Designing a minibinder against 3-dehydroquinate dehydratase

The starting design is an 81-residue minibinder that sets a strand and a helix against the target, 3-dehydroquinate dehydratase. All structures are computed, and every change in binding is a model's prediction, not a measurement.

Target: MSSTILVIHGPNLNLLGKREPEVYGHLTLDNINRQLIAQAEQASITLDTFQSNWEGAIVDRIHQAQTEGVKLIIINPAALTHTSVALRDALLGVAIPFIEVHLSNVHAREAFRHHSYLSDKAIGVICGLGAKGYSFALDYAIEKIQPSNPN

Starting design: HKKERFIIEAKKKKKKKNATVYIYRDLDEDGKSSFYVKIGDKIIIVGRDFDESLEKLIIKILKSLGFEAEIKELKKEFKKN

Modelled complex:
């Protein structure tokens, strides 16, 4: 019965730090994941990470999260943000609360990036903080799942 | 759609530089509210509840940007229609 947070990275995020570091930053996805695991460990929370370029693999990982007793999902869905009803339905179907993260401000980009299939159901959305957006999302997630302050 | 606007002033420590944080409360068609927190042009935080956890997150972000953060809820009543 451990508290568990799952971090999901969508398509192409495996290229962070390797592709256009002037645009997306120099941290690799592995660097981000290691930092998040360490941050969670400081709060005595087990954190797992997952990345796929395949929509179906992400859907299956979300289903497995329910079986594993994951308490909260942090997800950067990448392009699936704007295209995937399947991802939306998977998150709603397992009923695990989730925080949506984007490295850039998607609302300042192309018009098709303004719509998210997830944002209306996420417990929070963080855009425009680069890799630190994950760390801040995790701070919020830890606050939400720890019984340190009964509201 | 109904919108409420709150202004949070944040000051840079030792520099007296201000940052304006806008909080918008918006109601969707089902009557559910969302709180949009905008810091400059690039940082957007959206939460469904404006509670202590969201306030702590906003303060942490402002501090990471170099501001001494104070959050006051200021209701600006003007409606632009």
């Amino acid at each position: 019965m451990s508290s568990t947070i799952l971090v999901i990275h969508g398509p192409n995020l495996n290229l962070l730090g390797k592709r256009e570091p002037e645009v997306y930053g120099h941290l690799t996805l592995d660097n981000i994941n290691r930092q998040l695991i360490a941050q969670a460990e400081q709060a005595s929370i087990t954190l797992d990470t997952f990345q796929s370029n395949w929509e179906g693999a992400i859907v299956d990982r979300i289903h497995q999260a329910q079986t594993e007793g994951v308490k909260l999902i942090i997800i950067n869905p990448a392009a699936l943000t704007h295209t995937s009803v399947a991802l939306r339905d998977a998150l709603l179907g397992v009923a695990i609360p989730f925080i949506e993260v984007h490295l850039s401000n998607v609302h300042a980009r192309e018009a098709f990036r303004h719509h998210s299939y997830l944002s209306d159901k996420a417990i929070g959305v963080i855009c425009g903080l680069g890799a630190k957006g994950y760390s801040f999302a995790l701070d919020y997630a830890i606050e939400k799942i720890q019984p340190s302050n009964p509201n | 759609h109904k919108k409420e606007r709150f202004i949070i002033e944040a000051k840079k420590k030792k520099k007296k530089k201000n940052a304006t944080v806008y909080i918008y409360r918006d109601l969707d068609e089902d009557g559910k509210s969302s709180f949009y927190v905008k810091i400059g042009d690039k940082i957007i935080i959206v939460g469904r509840d404006f509670d202590e956890s969201l306030e702590k997150l906003i303060i942490k972000i402002l501090k990471s940007l170099g501001f001494e953060a104070e959050i006051k809820e200021l209701k600006k009543e003007f409606k632009k229609n």

On the binder's third strand, I44 and V46 form backbone hydrogen bonds with target C127 and V125. Its helix covers target L129, F136 and Y140, flanked by salt bridges. Each variant edits the binder and is compared with the reference, the best design so far.

1. Problem: Would I regret ordering I to L at position 43, I to A at 44, E to P at 52 and S to R at 64? Solution: Probably; predicted binding worsens, and the variant cannot be placed reliably. Alanine shrinks a strand residue paired with target C127, arginine puts charge beside target F136, and proline may disturb the helix.

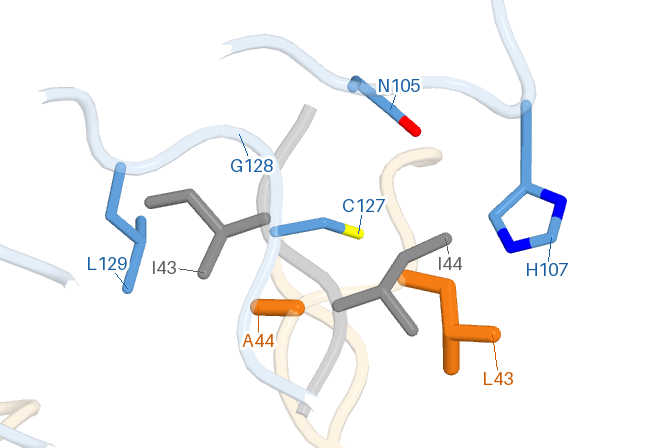
Edits at 43 and 44 near target C127 and L129, with old side chains gray, new ones orange and target residues blue. Only one of the repeated predictions is pictured each time, with dashes for its possible hydrogen bonds; the text goes by what most predictions agree on, which may be fewer bonds.

2. Problem: Are I to E at position 44, I to V at 45, R to L at 48 and D to W at 51 expected to increase affinity? Solution: No; a decrease is expected, with an uncertain pose. The loop edits remove side chains suited to bonding with target D120's backbone and K144's charge.

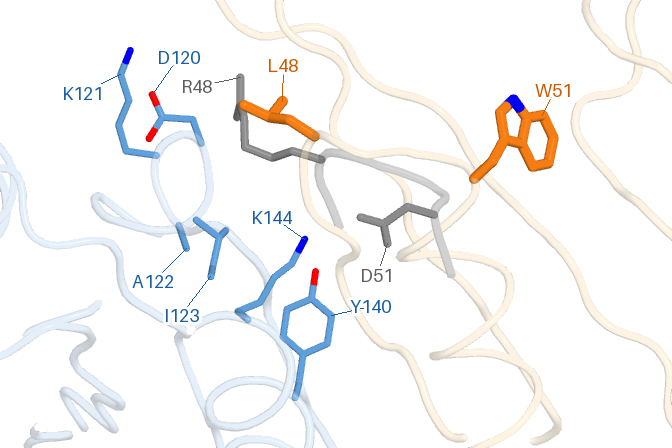
Edits at 48 and 51, overlaid on the reference pose, near target D120 and K144.

3. Problem: Would L to F at position 54 and I to Y at 61 strengthen the grip? Solution: No, the modelled grip weakens, and placement is doubtful. Both edits enlarge helix residues; tyrosine may crowd the spot where I61 meets target L129 and F136.

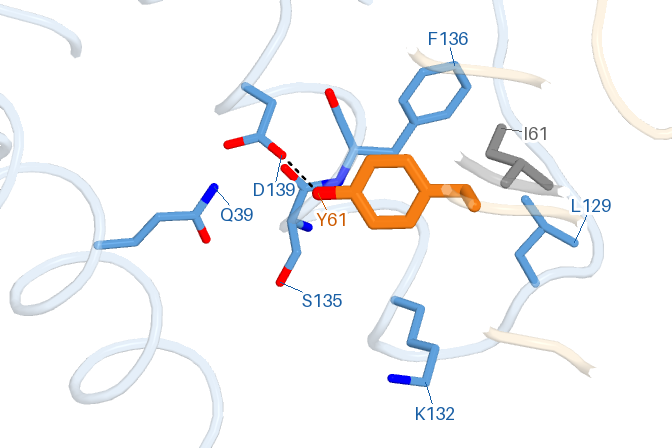
I to Y at 61 near target L129 and F136.

4. Problem: What's the verdict on I to L at position 43, V to N at 46, E to T at 52 and K to L at 60? Solution: Unfavourable, with weaker predicted binding and no dependable pose. Asparagine makes the contact with target V125 polar, and leucine cannot replace K60's salt bridge with target D139.

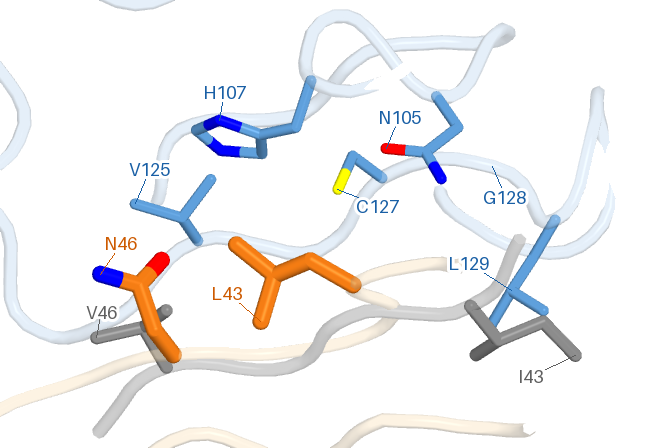
Edits at 43 and 46 near target V125 and C127.

5. Problem: Are D to S at position 41 and L to F at 57 bad news? Solution: Yes, predicted binding suffers, and the pose is unresolved. Loop residue D41 has a backbone hydrogen bond to target N105. L57 rests against target F136 and Y140, where another ring may fit poorly.

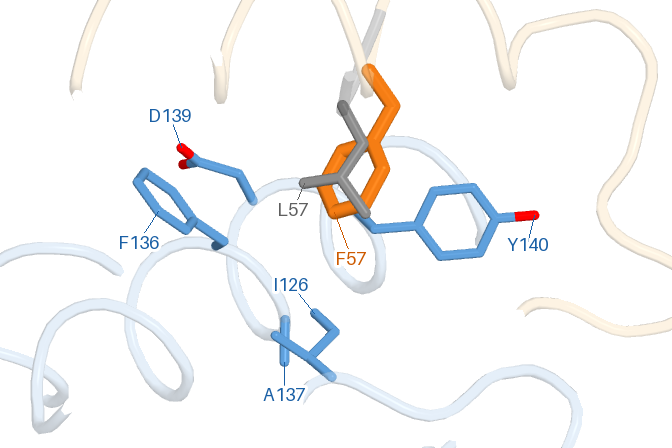
L to F at 57 near target F136 and Y140.

6. Problem: Keep, cut or indifferent on K to E at position 42 and I to E at 45? Solution: Cut; computed binding worsens, without a settled pose. Both strand residues only graze the target, so the contacts explain little, though charge may be unwelcome near target V125 and I126.

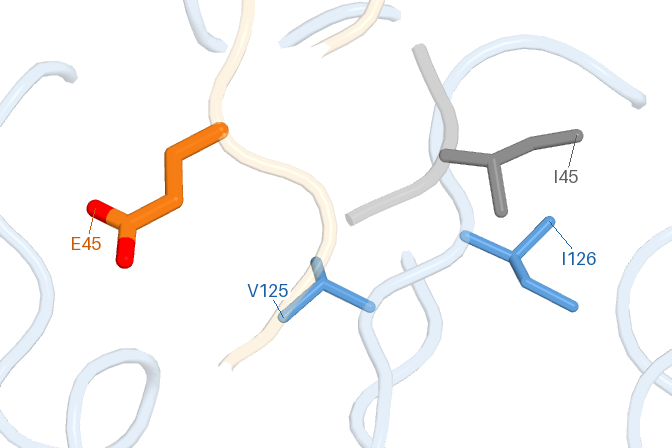
I to E at 45, overlaid on the reference pose, near target V125 and I126.

7. Problem: Would I regret ordering I to V at position 44 and L to F at 54? Solution: No, predicted binding improves greatly, and this becomes the reference. V44 keeps the backbone bond with target C127. F54 lies against target Y140, which leucine only brushes, and binder L57 reaches target I126. The ring plausibly fills out the hydrophobic contact, but it also appears in losing variant 3, so its companion edits seem to matter.

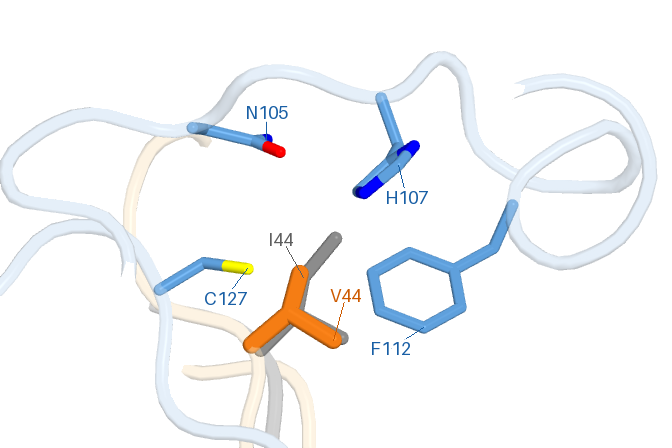
I to V at 44 near target F112 and C127.

8. Problem: Are S to K at position 53 and L to Q at 57 expected to increase affinity? Solution: No; a large decrease is expected, with no trustworthy pose. S53 touches target Y140, and L57 touches target I126, F136 and Y140. Long polar side chains probably suit this oily patch badly.

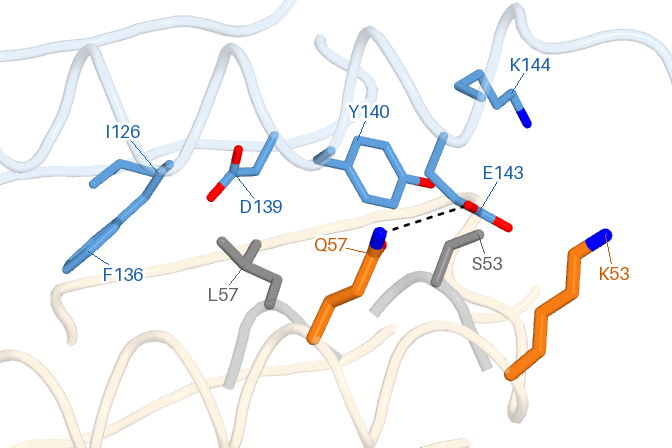
Edits at 53 and 57 near target F136 and Y140.

9. Problem: Would Y to T at position 22 and S to A at 53 strengthen the grip? Solution: Yes, the modelled grip strengthens, and both edits enter the reference. Position 22 makes no lasting target contact either way. A53 keeps target Y140 and adds K144, though binder D41 loses its bond to target N105. Small, helix-friendly alanine may help, but it is not tested alone.

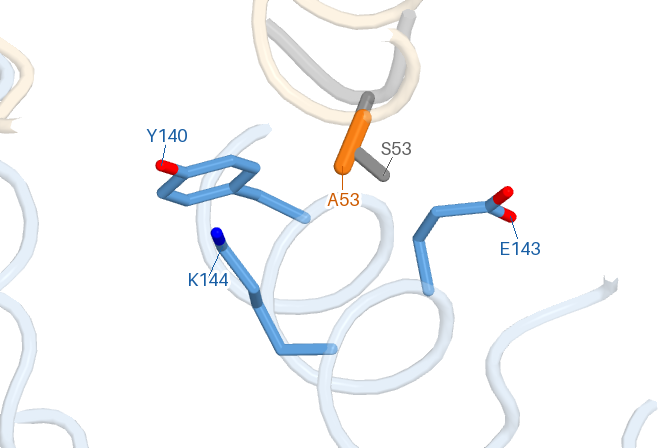
S to A at 53 near target Y140 and K144.

10. Problem: What's the verdict on Y to T at position 36, I to M at 43, F to I at 54 and L to Y at 57? Solution: Unfavourable, with much weaker predicted binding and doubtful placement. The variant gives up Y36, which hydrogen-bonds to target R113, and reshapes both hydrophobic residues at target Y140.

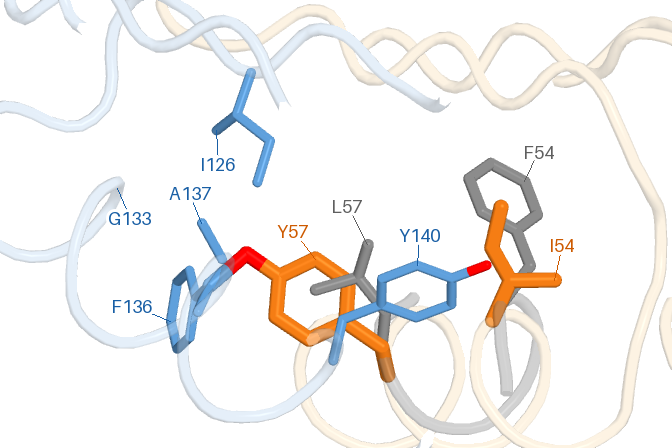
Edits at 54 and 57 near target F136 and Y140.

11. Problem: Are F to L at position 54 and L to H at 57 bad news? Solution: Yes, predicted binding suffers badly, and no clear pose emerges. The phenyl ring against target Y140 goes, while a polar ring replaces leucine at the hydrophobic patch; either could be costly.

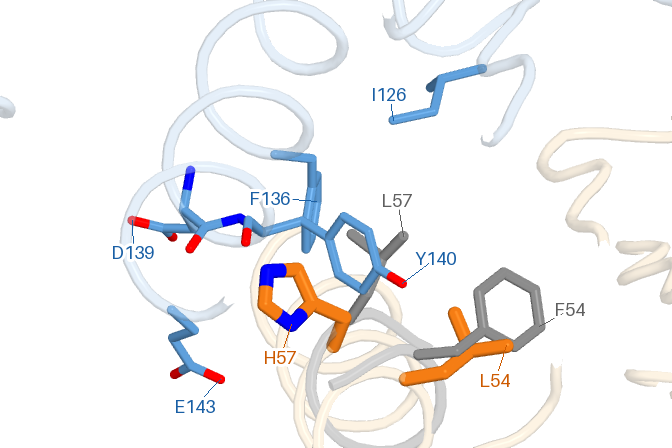
Edits at 54 and 57 near target I126, F136 and Y140.

12. Problem: Keep, cut or indifferent on Y to E at position 36 and I to G at 43? Solution: Cut; computed binding worsens. E36 trades tyrosine's packing and hydrogen bond with target R113 for a salt bridge. Glycine gives up most of I43's contact with target G128 and L129 and may loosen the strand.

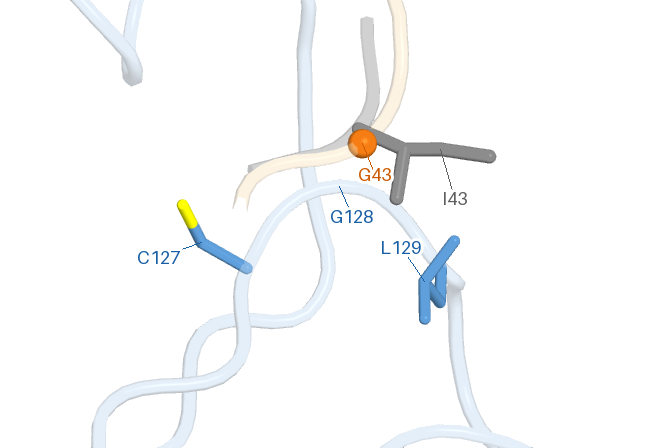
I to G at 43 near target G128 and L129.

13. Problem: Would I regret ordering K to H at position 42 and A to K at 53? Solution: Probably; predicted binding gets far worse. H42 gains a backbone hydrogen bond to target N105, and K53 adds target E143 to its contacts. However, binder D26 and Y36 lose their bonds to target R113, and the lysine may be repelled by target K144.

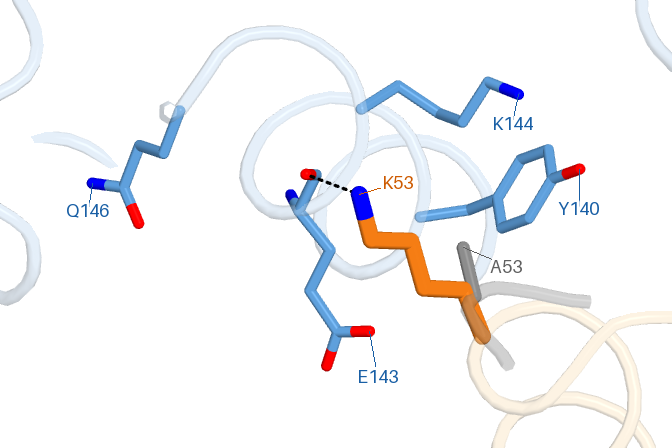
A to K at 53 near target Y140, E143 and K144.

14. Problem: Are I to R at position 45, F to W at 54, K to R at 56 and K to I at 60 expected to increase affinity? Solution: No; a large decrease is expected, with an uncertain pose. R56 retains the charge facing target E143, but I60 cannot pair with target D139, and tryptophan may crowd target Y140.

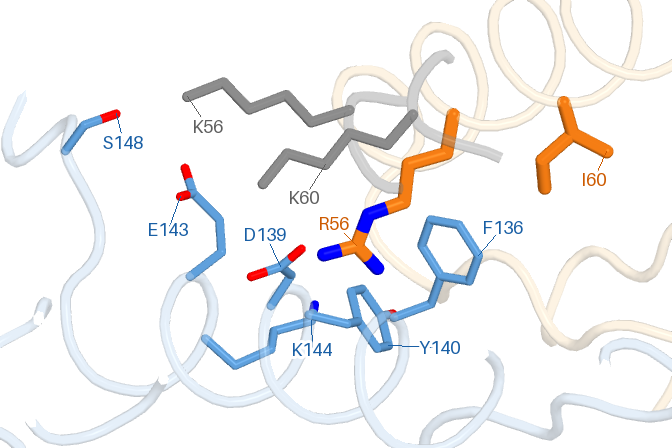
Edits at 56 and 60, overlaid on the reference pose, near target D139 and E143.

15. Problem: Would V to D at position 44, V to L at 46, D to L at 51 and A to M at 53 strengthen the grip? Solution: No, the modelled grip weakens sharply, and placement is unreliable. Strand-favouring valines paired with target C127 and V125 are replaced, along with the acid facing target K144.

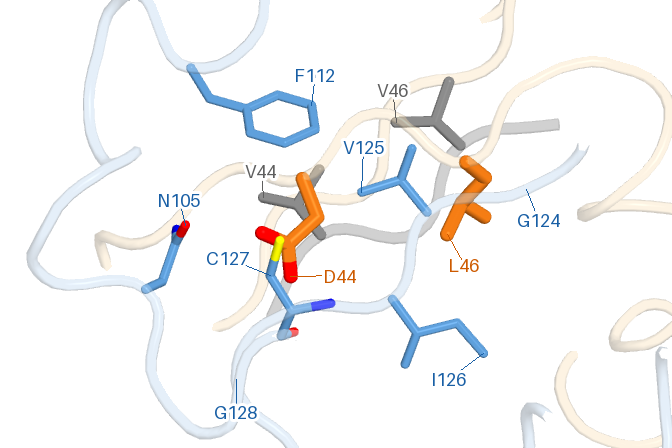
Edits at 44 and 46, overlaid on the reference pose, near target V125 and C127.

16. Problem: What's the verdict on V to F at position 44, R to H at 48, E to Y at 52 and K to L at 60? Solution: Unfavourable, with far weaker predicted binding and no settled pose. Histidine probably lacks R48's reach to the backbone of target S119, D120 and A122. Position 44 also gains bulk, and the charge facing target D139 goes.

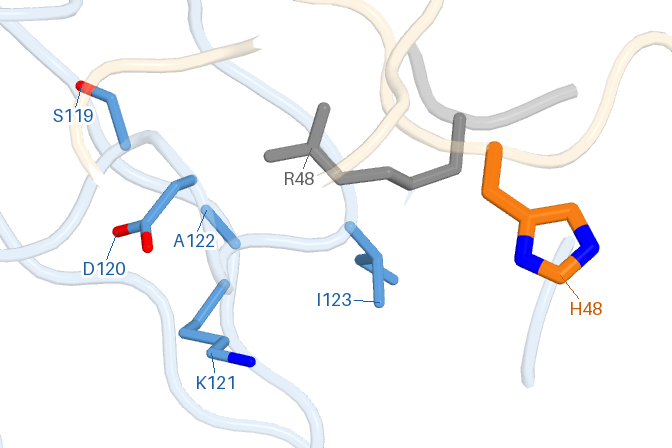
R to H at 48, overlaid on the reference pose, near target D120 and A122.

17. Problem: Are I to K at position 7 and R to K at 48 bad news? Solution: No, predicted binding is about unchanged, and the reference stays. Position 7 has no lasting target contact. K48 keeps the bond to target D120's backbone but not those to S119 and A122, suggesting that a long, positive side chain suffices.

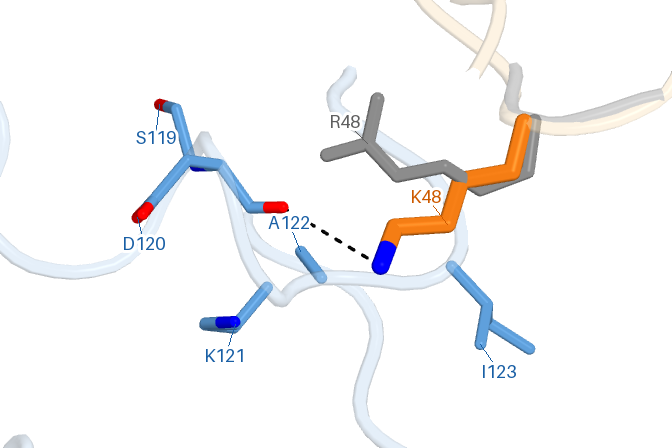
R to K at 48 near target D120 and A122.

18. Problem: Keep, cut or indifferent on I to L at position 7, K to Q at 42, I to L at 45 and S to Y at 64? Solution: Keep; computed binding improves, giving a new reference. Q42 and Y64 turn glancing contacts into packing, Q42 with target N105 and Y64 with target K132 and F136. L7 and L45 make little or no contact. The pose shifts, and binder V44 replaces I43 against target L129. The added packing may explain the gain, though no edit is isolated.

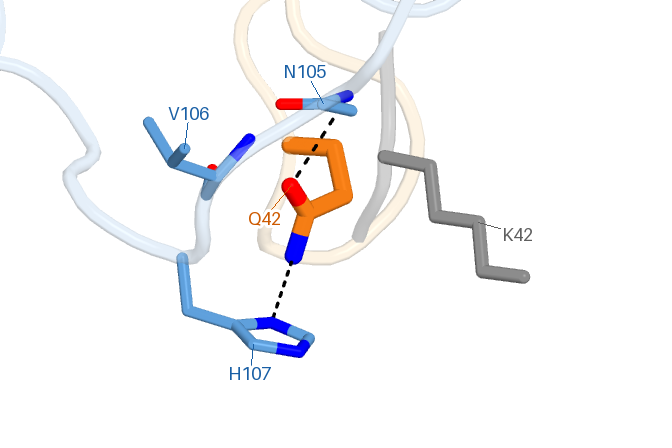
K to Q at 42 near target N105.

19. Problem: Would I regret ordering V to L at position 44 and L to Y at 57? Solution: Probably; predicted binding gets far worse. L44 keeps the backbone bond with target C127 but loses target L129, while Y57 adds target I126. The pose shifts, perhaps to accommodate the extra bulk.

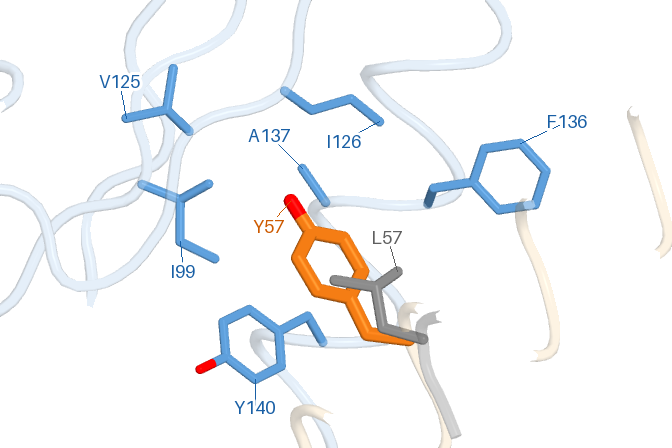
L to Y at 57 near target I126, F136 and Y140.

The best design is variant 18, which carries forward the edits of variants 7 and 9. Its modelled interface is confident, and its predicted binding is far better than the start's.

Final design: HKKERFLIEAKKKKKKKNATVTIYRDLDEDGKSSFYVKIGDQIVLVGRDFDEAFEKLIIKILKYLGFEAEIKELKKEFKKN

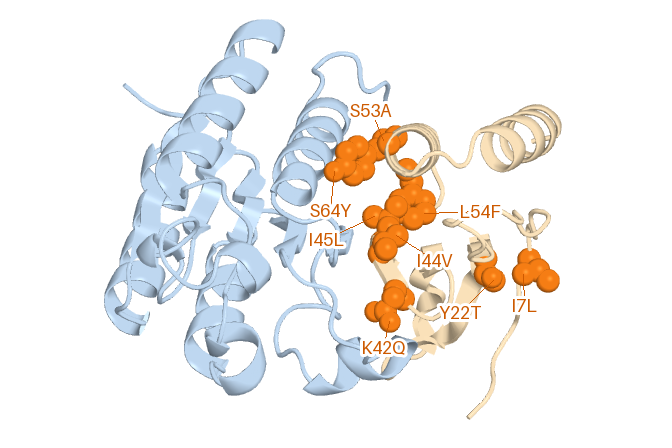
The final complex, target pale blue and binder pale orange, with side chains changed from the start as orange spheres.

The predictions favour a binder strand with compact valines at 44 and 46, paired with target C127 and V125. On the helix, they favour small A53, aromatic F54 and Y64, and aliphatic L57 and I61 over target L129, F136 and Y140. Around these, they favour a long, positive residue at 48 for target D120's backbone, Q42 against target N105, and D51, K56 and K60 opposite target K144, E143 and D139. They disfavour rings or polar groups at 57, long side chains at 53, bulk or charge at 44, and losing the lysine at 60. Because edits always come in groups, these preferences remain inferences.